# Mutations in a nanobody directed at ribosomal protein bS20

The starting design is a 121-residue nanobody that sits against a largely helical, arginine-rich surface of small ribosomal subunit protein bS20 from Chelativorans sp. All structures and binding outcomes here are computational predictions, not measurements.

Target: MANTTSAKKAVRKIARRTAINKTRRSRVRTYVRKVEEAIASGDKGAAEAALKAAQPELMRAATRGVLHKNTAARKVSRLARRVKTLNA

Starting design: QVQLQESGGGLVQPGSSLRLSCAASGFLFFFYSMAWVRQAPGKGPEWVSSIDEDGGRTWYATSVKGRFSISRDNPSKTLYLQMNSLRPEDSAVYYCARLFGDPGGGEEDYRGQGTQVTVSS

The predicted pose of the binder on its target:
């Protein structure tokens, strides 16, 4: 079990509802994976569609305390930038 | 298929330096915080260091702070750990880990096969 300085800053939000948060984290990872797969295929349209589905899931994760809101916003922005630069 | 492949370990004397590398593939490297975790024989895993997605923030376990330096190169999809002033208690298998969640504190969701570091006089 890793114990980090940043883990201490987030412990209050993450420790609550550990079992529910594990399921919510898994759901977010699945949506992100679909964006990653679409990007790897080179299909910009599929990547845009996958991102459109993933964005609200990332933002809900922040609302539910699975991620800090700033982390969710950064992750959405980074995916959007990568999708925008696809030459599909 | 997330892949993390560590390298750069070896047998060295106390006071030596080593630089570990971790080559990443199968995922958007720049999207994730990364960490180094080590495991000595007969002990549980110990977090060593973490780095956020763009390398702007880094975190270190007290036992390595000031001696180890984590870095990443996103274009080459590579994570690094510079280990200076090595001590016998640093001997362990070192793993590269991908983190999901907040920078520096997220849960590990993948790790590599590890690279052995042995510090012995």
């Amino acid at each position: 079990m890793a114990n980090t300085t940043s883990a201490k800053k987030a412990v209050r939000k993450i420790a609550r509802r550990t079992a529910i948060n594990k399921t919510r984290r898994s759901r977010v990872r699945t949506y992100v994976r679909k964006v990653e797969e679409a990007i790897a295929s080179g299909d910009k349209g599929a990547a845009e569609a996958a991102l459109k589905a993933a964005q609200p899931e990332l933002m809900r994760a922040a609302t539910r305390g699975v991620l800090h809101k700033n982390t969710a916003a950064r992750k959405v922005s980074r995916l959007a930038r990568r999708v925008k630069t696809l030459n599909a | 298929q997330v892949q993390l492949q560590e390298s750069g370990g070896g047998l060295v004397q106390p006071g030596s330096s080593l630089r570990l590398s971790c080559a990443a593939s199968g995922f958007l490297f720049f999207f994730y915080s990364m960490a180094w975790v080590r495991q000595a024989p007969g002990k549980g895993p110990e977090w060593v260091s973490s780095i956020d997605e763009d390398g702007g923030r880094t975190w270190y376990a007290t036992s390595v702070k000031g001696r180890f330096s984590i870095s990443r190169d996103n274009p080459s999809k590579t994570l690094y750990l510079q280990m200076n002033s090595l001590r016998p208690e640093d001997s362990a298998v070192y793993y590269c880990a991908r983190l999901f969640g907040d920078p520096g504190g997220g849960e590990e969701d993948y790790r590599g096969q590890g690279t052995q570091v042995t510090v012995s006089s």

Numbering is sequential along each chain and follows no antibody scheme. In the binder's CDR1, Leu28 and Tyr32 hydrogen-bond to target Glu36, while Phe31 lies against target Val32, Lys75 and Leu79. Acidic CDR2 residues pair with target Arg74, Lys75 and Arg78. CDR3 spans target Arg25, Val28 and Arg29 and the loop around His68.

Each variant is built from and compared with the reference, the best design so far.

## Aspartate in place of Phe30

The predicted effect is favorable for binding. The phenylalanine rests against target Arg78 and Arg82, whereas aspartate forms a salt bridge with Arg82, suggesting that this basic patch prefers a complementary charge. The pose shifts, bringing binder Leu28 against target Arg82. This variant becomes the reference.

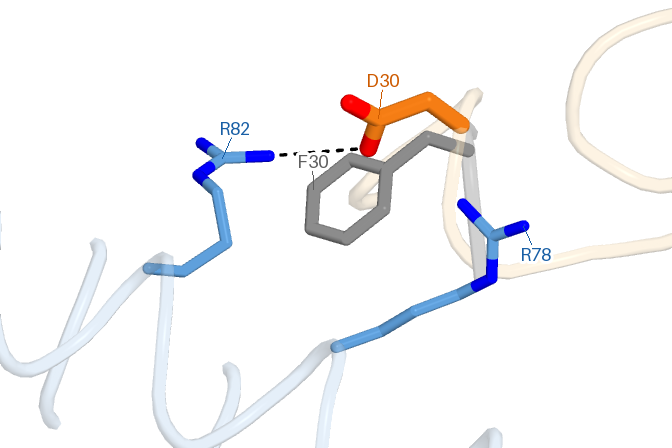
Aspartate in place of Phe30 near target Arg78 and Arg82, with the old side chain gray, the new one orange and target residues blue. Each close-up shows one of several predicted models, with close polar atoms joined by dashes; some don't hold up in repeat predictions, and the text doesn't count them.

## Glutamine in place of Phe100, tyrosine in place of Asp102

If these mutations are made, the reference is expected to remain by far the better binder. They remove a ring touching target Val28 and Arg29 and an aspartate hydrogen-bonded to target His68 and Thr71. The variant cannot be placed reliably, so its contacts are unknown.

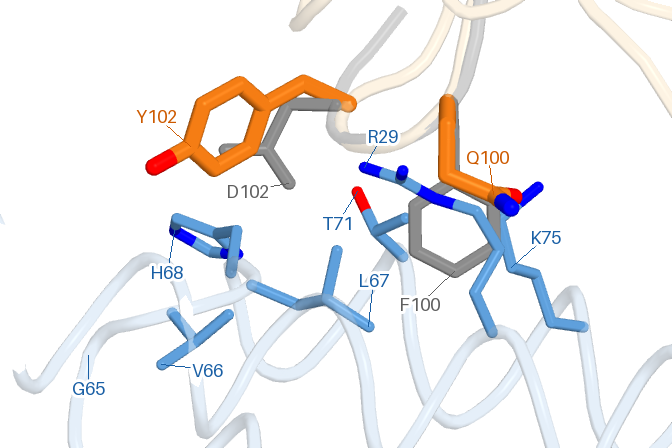
Glutamine in place of Phe100 and tyrosine in place of Asp102, overlaid on the reference pose near target Arg29, His68 and Thr71.

## Leucine in place of Phe31, isoleucine in place of Thr58, phenylalanine in place of Gly101

The variant's predicted affinity increases. Where glycine only grazes the surface, Phe101 covers target Arg25, Val28, Arg29, Val66 and Leu67, plausibly burying more nonpolar area. Binder Leu31 keeps target Lys75 and Leu79 but trades Val32 and Arg78 for Glu36. Binder position 58 has no lasting contact before or after. All three mutations are carried forward, though this comparison cannot separate their contributions.

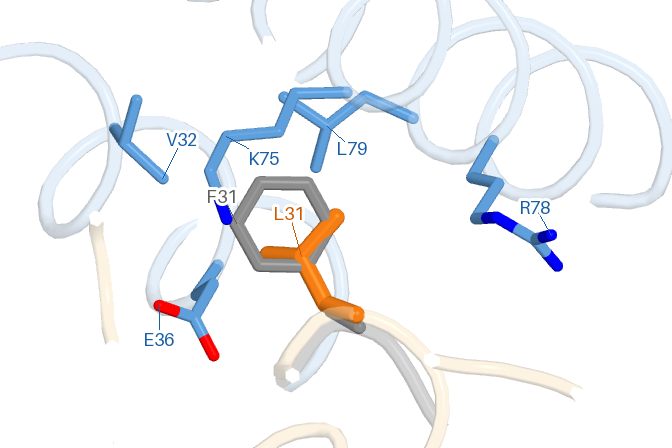
Leucine in place of Phe31, among target Val32, Glu36, Lys75 and Leu79.

## Aspartate in place of Leu28, phenylalanine in place of Leu31, leucine in place of Phe100

These mutations likely make a much poorer binder than the reference. Binder Asp28 gives up target Glu36 and pairs with Arg82, while binder Asp30 and Asp54 lose their salt bridges. Phe31 regains its earlier contacts, and Leu100 keeps the ring's neighbors but loses a backbone hydrogen bond to target Lys75. Any of these changes could contribute.

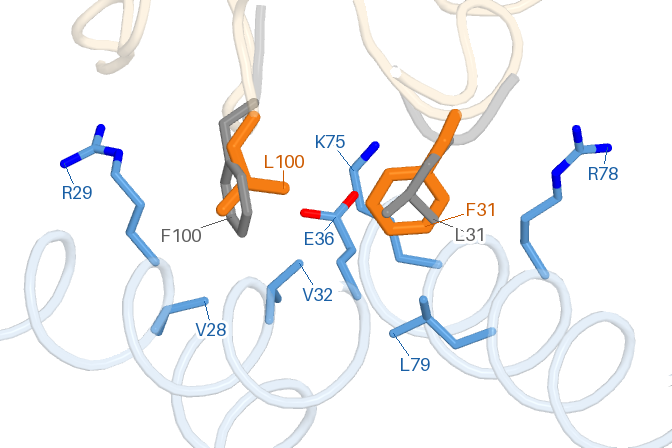
Leucine in place of Phe100 and phenylalanine in place of Leu31, near target Val28, Val32 and Lys75.

## Leucine in place of Phe101

The modelled complex is much looser than with the reference. Of the ring's five target partners, leucine retains only Leu67. The pose shifts, and CDR1 loses contacts with target Glu36. Hydrophobicity alone appears insufficient without the ring's breadth.

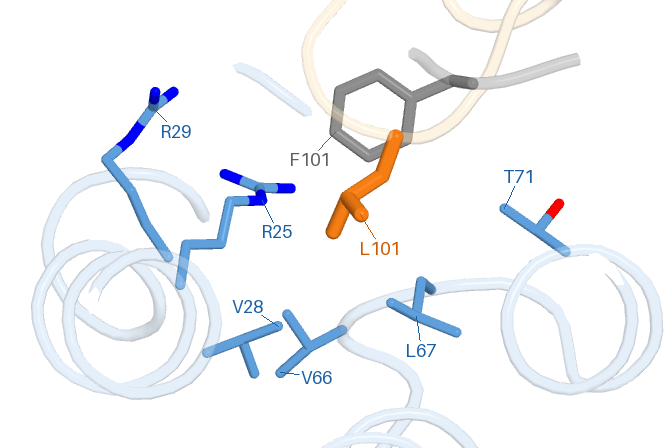
Leucine in place of Phe101, beside target Arg25, Val28, Arg29 and Leu67.

## Leucine in place of Phe27, isoleucine in place of Leu31

This variant is predicted to bind far worse. Binder Leu27 makes fuller contact with target Glu36, but Ile31 stops packing against target Glu36 and Lys75 and meets Arg78 instead. Branching near the backbone may fit poorly, although neither mutation is tested alone.

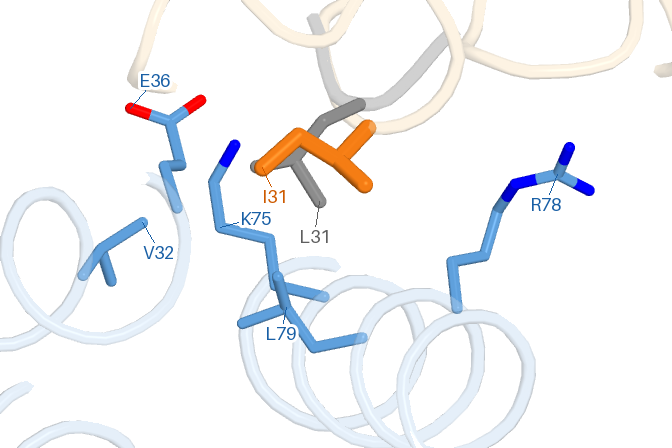
Isoleucine in place of Leu31, with target Glu36, Lys75, Arg78 and Leu79.

## Serine in place of Asp30, tyrosine in place of Phe100

The computed effect is strongly unfavorable for binding, and no dependable pose emerges. Serine lacks the charge that pairs with target Arg82, and tyrosine adds a hydroxyl to a ring lying against target Val28 and Val32. Either could be costly.

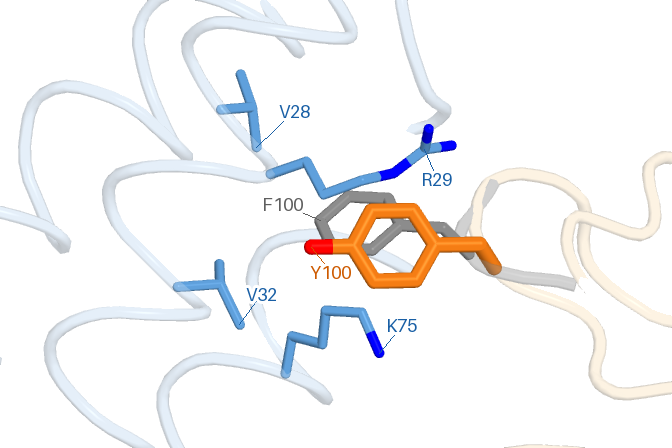
Tyrosine in place of Phe100, near target Val28, Arg29, Val32 and Lys75.

## Tryptophan in place of Asp30, tyrosine in place of Arg57, glutamate in place of Asp109

If these mutations go ahead, the reference is expected to bind much better than the variant, whose placement is uncertain. Binder Arg57 and Asp109 have little or no target contact in the reference, so losing the Asp30 salt bridge to target Arg82 is a plausible but unproven cause.

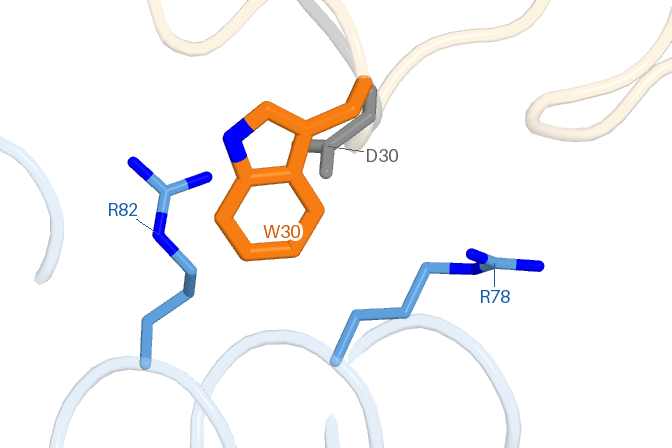
Tryptophan in place of Asp30, overlaid on the reference pose beside target Arg78 and Arg82.

## Phenylalanine in place of Leu31

Predicted affinity decreases sharply. The ring gains target Val32 and Arg78 but loses Glu36 and the backbone hydrogen bond to Lys75. Binder Leu28 also loses its backbone bond to target Glu36. This single reversal supports leucine in the present context, perhaps because it accommodates the surrounding loops better.

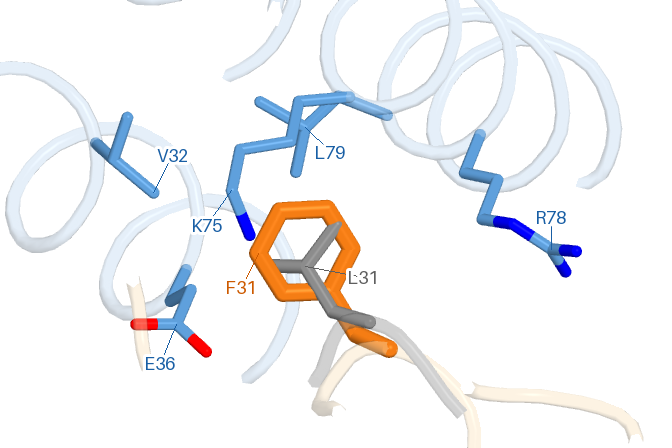
Phenylalanine in place of Leu31, among target Val32, Glu36, Lys75 and Arg78.

## Isoleucine in place of Leu28, tryptophan in place of Asp54

Together these give a predicted better binder than the reference. Isoleucine preserves leucine's contacts with target Glu36 and Arg82. Tryptophan exchanges a salt bridge with target Arg78 for packing against Arg74, and aromatic rings often pair well with arginine. Neither mutation can be credited separately, and both enter the reference.

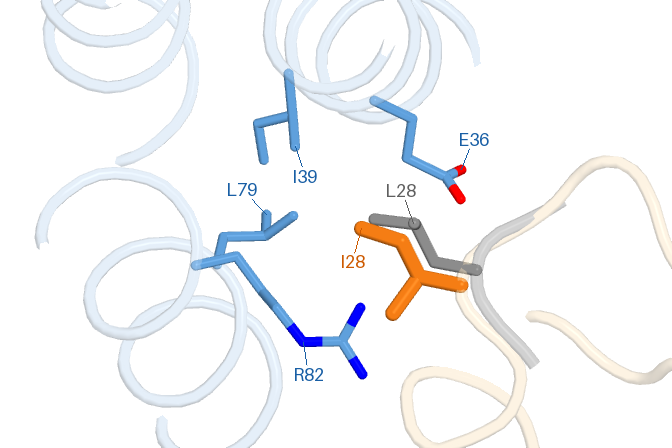
Isoleucine in place of Leu28, with target Glu36, Ile39, Leu79 and Arg82.

## Tyrosine in place of Asp30, methionine in place of Phe100, asparagine in place of Asp102

The complex is expected to be far looser than with the reference. Tyrosine forfeits salt bridges to target Arg81 and Arg82, methionine loses target Lys75, and asparagine lets go of target His68 and Thr71. The cost may be shared among these sites.

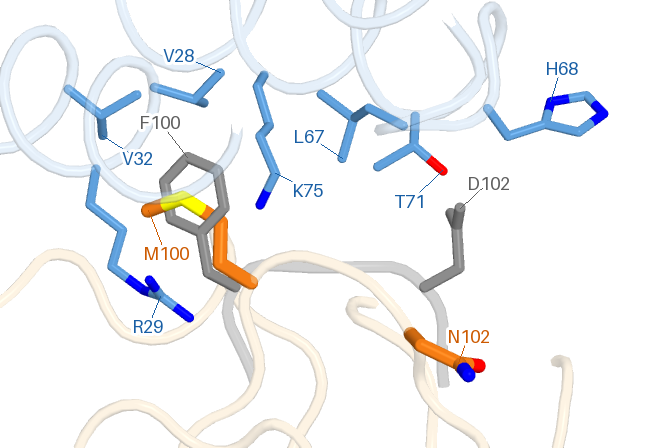
Methionine in place of Phe100 and asparagine in place of Asp102, near target Val32, His68, Thr71 and Lys75.

## Histidine in place of Tyr32

The variant binds much worse in the prediction. Histidine still hydrogen-bonds to target Glu36 but no longer packs against it. The pose shifts, and binder Ile28 and Asp30 lose backbone hydrogen bonds to the target, suggesting that the larger tyrosine helps position CDR1.

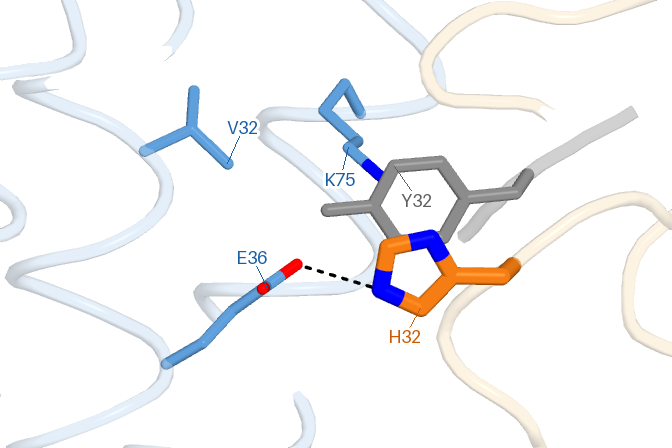
Histidine in place of Tyr32, beside target Val32, Glu36 and Lys75.

## Tryptophan in place of Glu53, glutamine in place of Phe101

The predicted effect on binding is highly unfavorable, and the pose is unresolved. The mutations remove the charge paired with target Arg74 and the ring covering target Arg25, Val28, Arg29 and Val66. The earlier leucine at binder position 101 suggests that losing the ring could suffice.

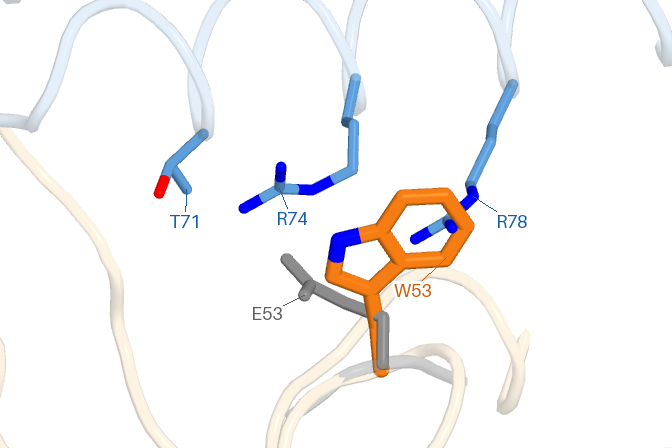
Tryptophan in place of Glu53, overlaid on the reference pose near target Thr71, Arg74 and Arg78.

## Arginine in place of Leu31, tyrosine in place of Phe101, aspartate in place of Glu107

If these are introduced, the reference is predicted to stay far ahead as a binder. With no trustworthy pose, explanations are tentative. Arginine may be repelled by target Lys75, and tyrosine's hydroxyl may suit the target's valines poorly. Binder Glu107 only brushes target Arg25 in the reference.

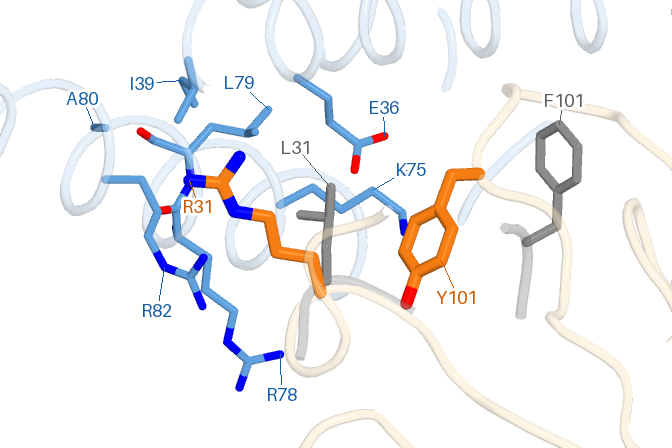
Tyrosine in place of Phe101 and arginine in place of Leu31, overlaid on the reference pose with target Glu36, Lys75, Arg78 and Leu79.

## Serine in place of Phe100

Computed affinity falls steeply. Serine keeps only target Arg29, losing Val28, Val32 and Lys75, including the backbone hydrogen bond. A small polar side chain apparently cannot cover this nonpolar patch.

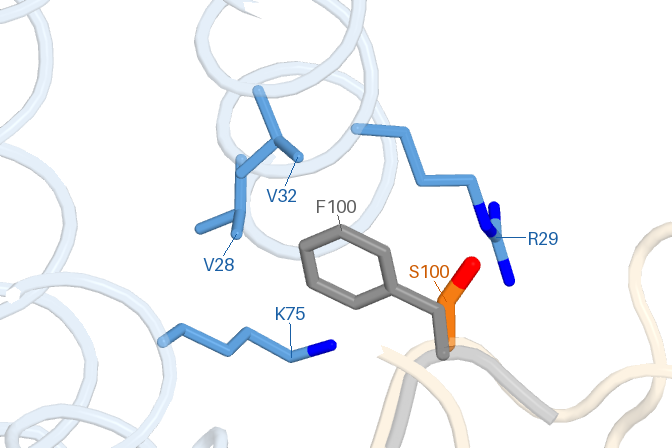
Serine in place of Phe100, facing target Val28, Arg29, Val32 and Lys75.

## Glutamine in place of Ile28

This mutation is expected to make a much poorer binder than the reference. Isoleucine lies against target Glu36 and Arg82, and a polar replacement may weaken that packing, but the variant's pose is too uncertain to confirm this.

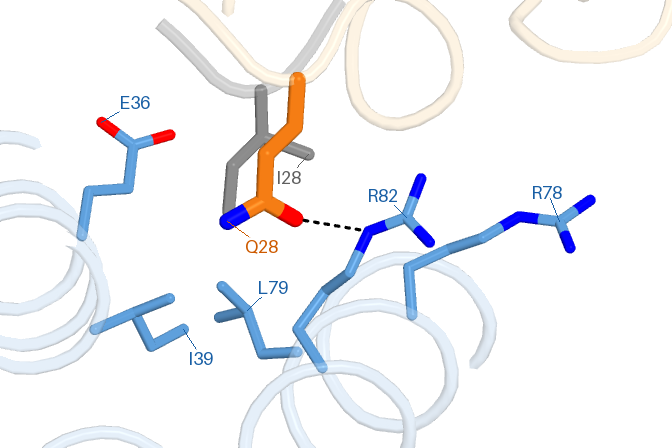
Glutamine in place of Ile28, near target Glu36, Ile39 and Arg82.

## The resulting design and the target's preferences

The best design carries Ile28, Asp30, Leu31, Trp54, Ile58 and Phe101. It is predicted to bind far better than the starting design, with a confidently modelled interface.

Final design: QVQLQESGGGLVQPGSSLRLSCAASGFIFDLYSMAWVRQAPGKGPEWVSSIDEWGGRIWYATSVKGRFSISRDNPSKTLYLQMNSLRPEDSAVYYCARLFFDPGGGEEDYRGQGTQVTVSS

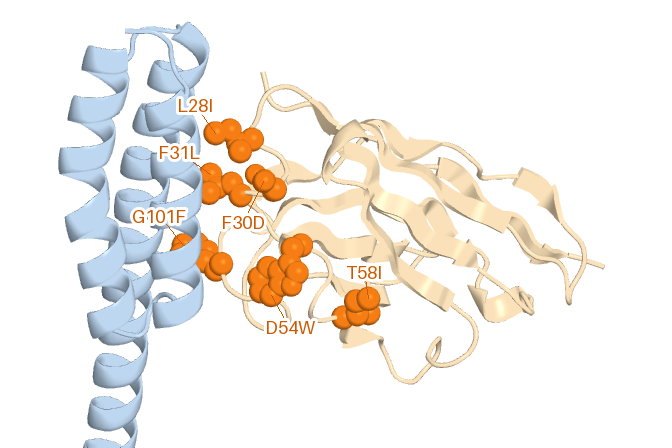
The final complex, with the target pale blue, the binder pale orange and side chains that differ from the start as orange spheres.

In the binder's CDR3, the predictions favor phenylalanines at 100 and 101, covering the target's valines and neighboring basic side chains. In CDR1 they favor a branched aliphatic residue at 28, leucine at 31 and tyrosine at 32 around target Glu36, with aspartate at 30 facing target Arg81 and Arg82. Binder Asp102, at target His68 and Thr71, and binder Glu53 and Trp54, at target Arg74, are supported only by combined mutations.

The predictions disfavor shrinking either CDR3 ring, putting polar residues at binder position 28, or restoring phenylalanine at 31. Negative charge appears useful only where it is well placed: even on this basic target, a new salt bridge can accompany much weaker predicted binding when existing packing and hydrogen bonds are lost.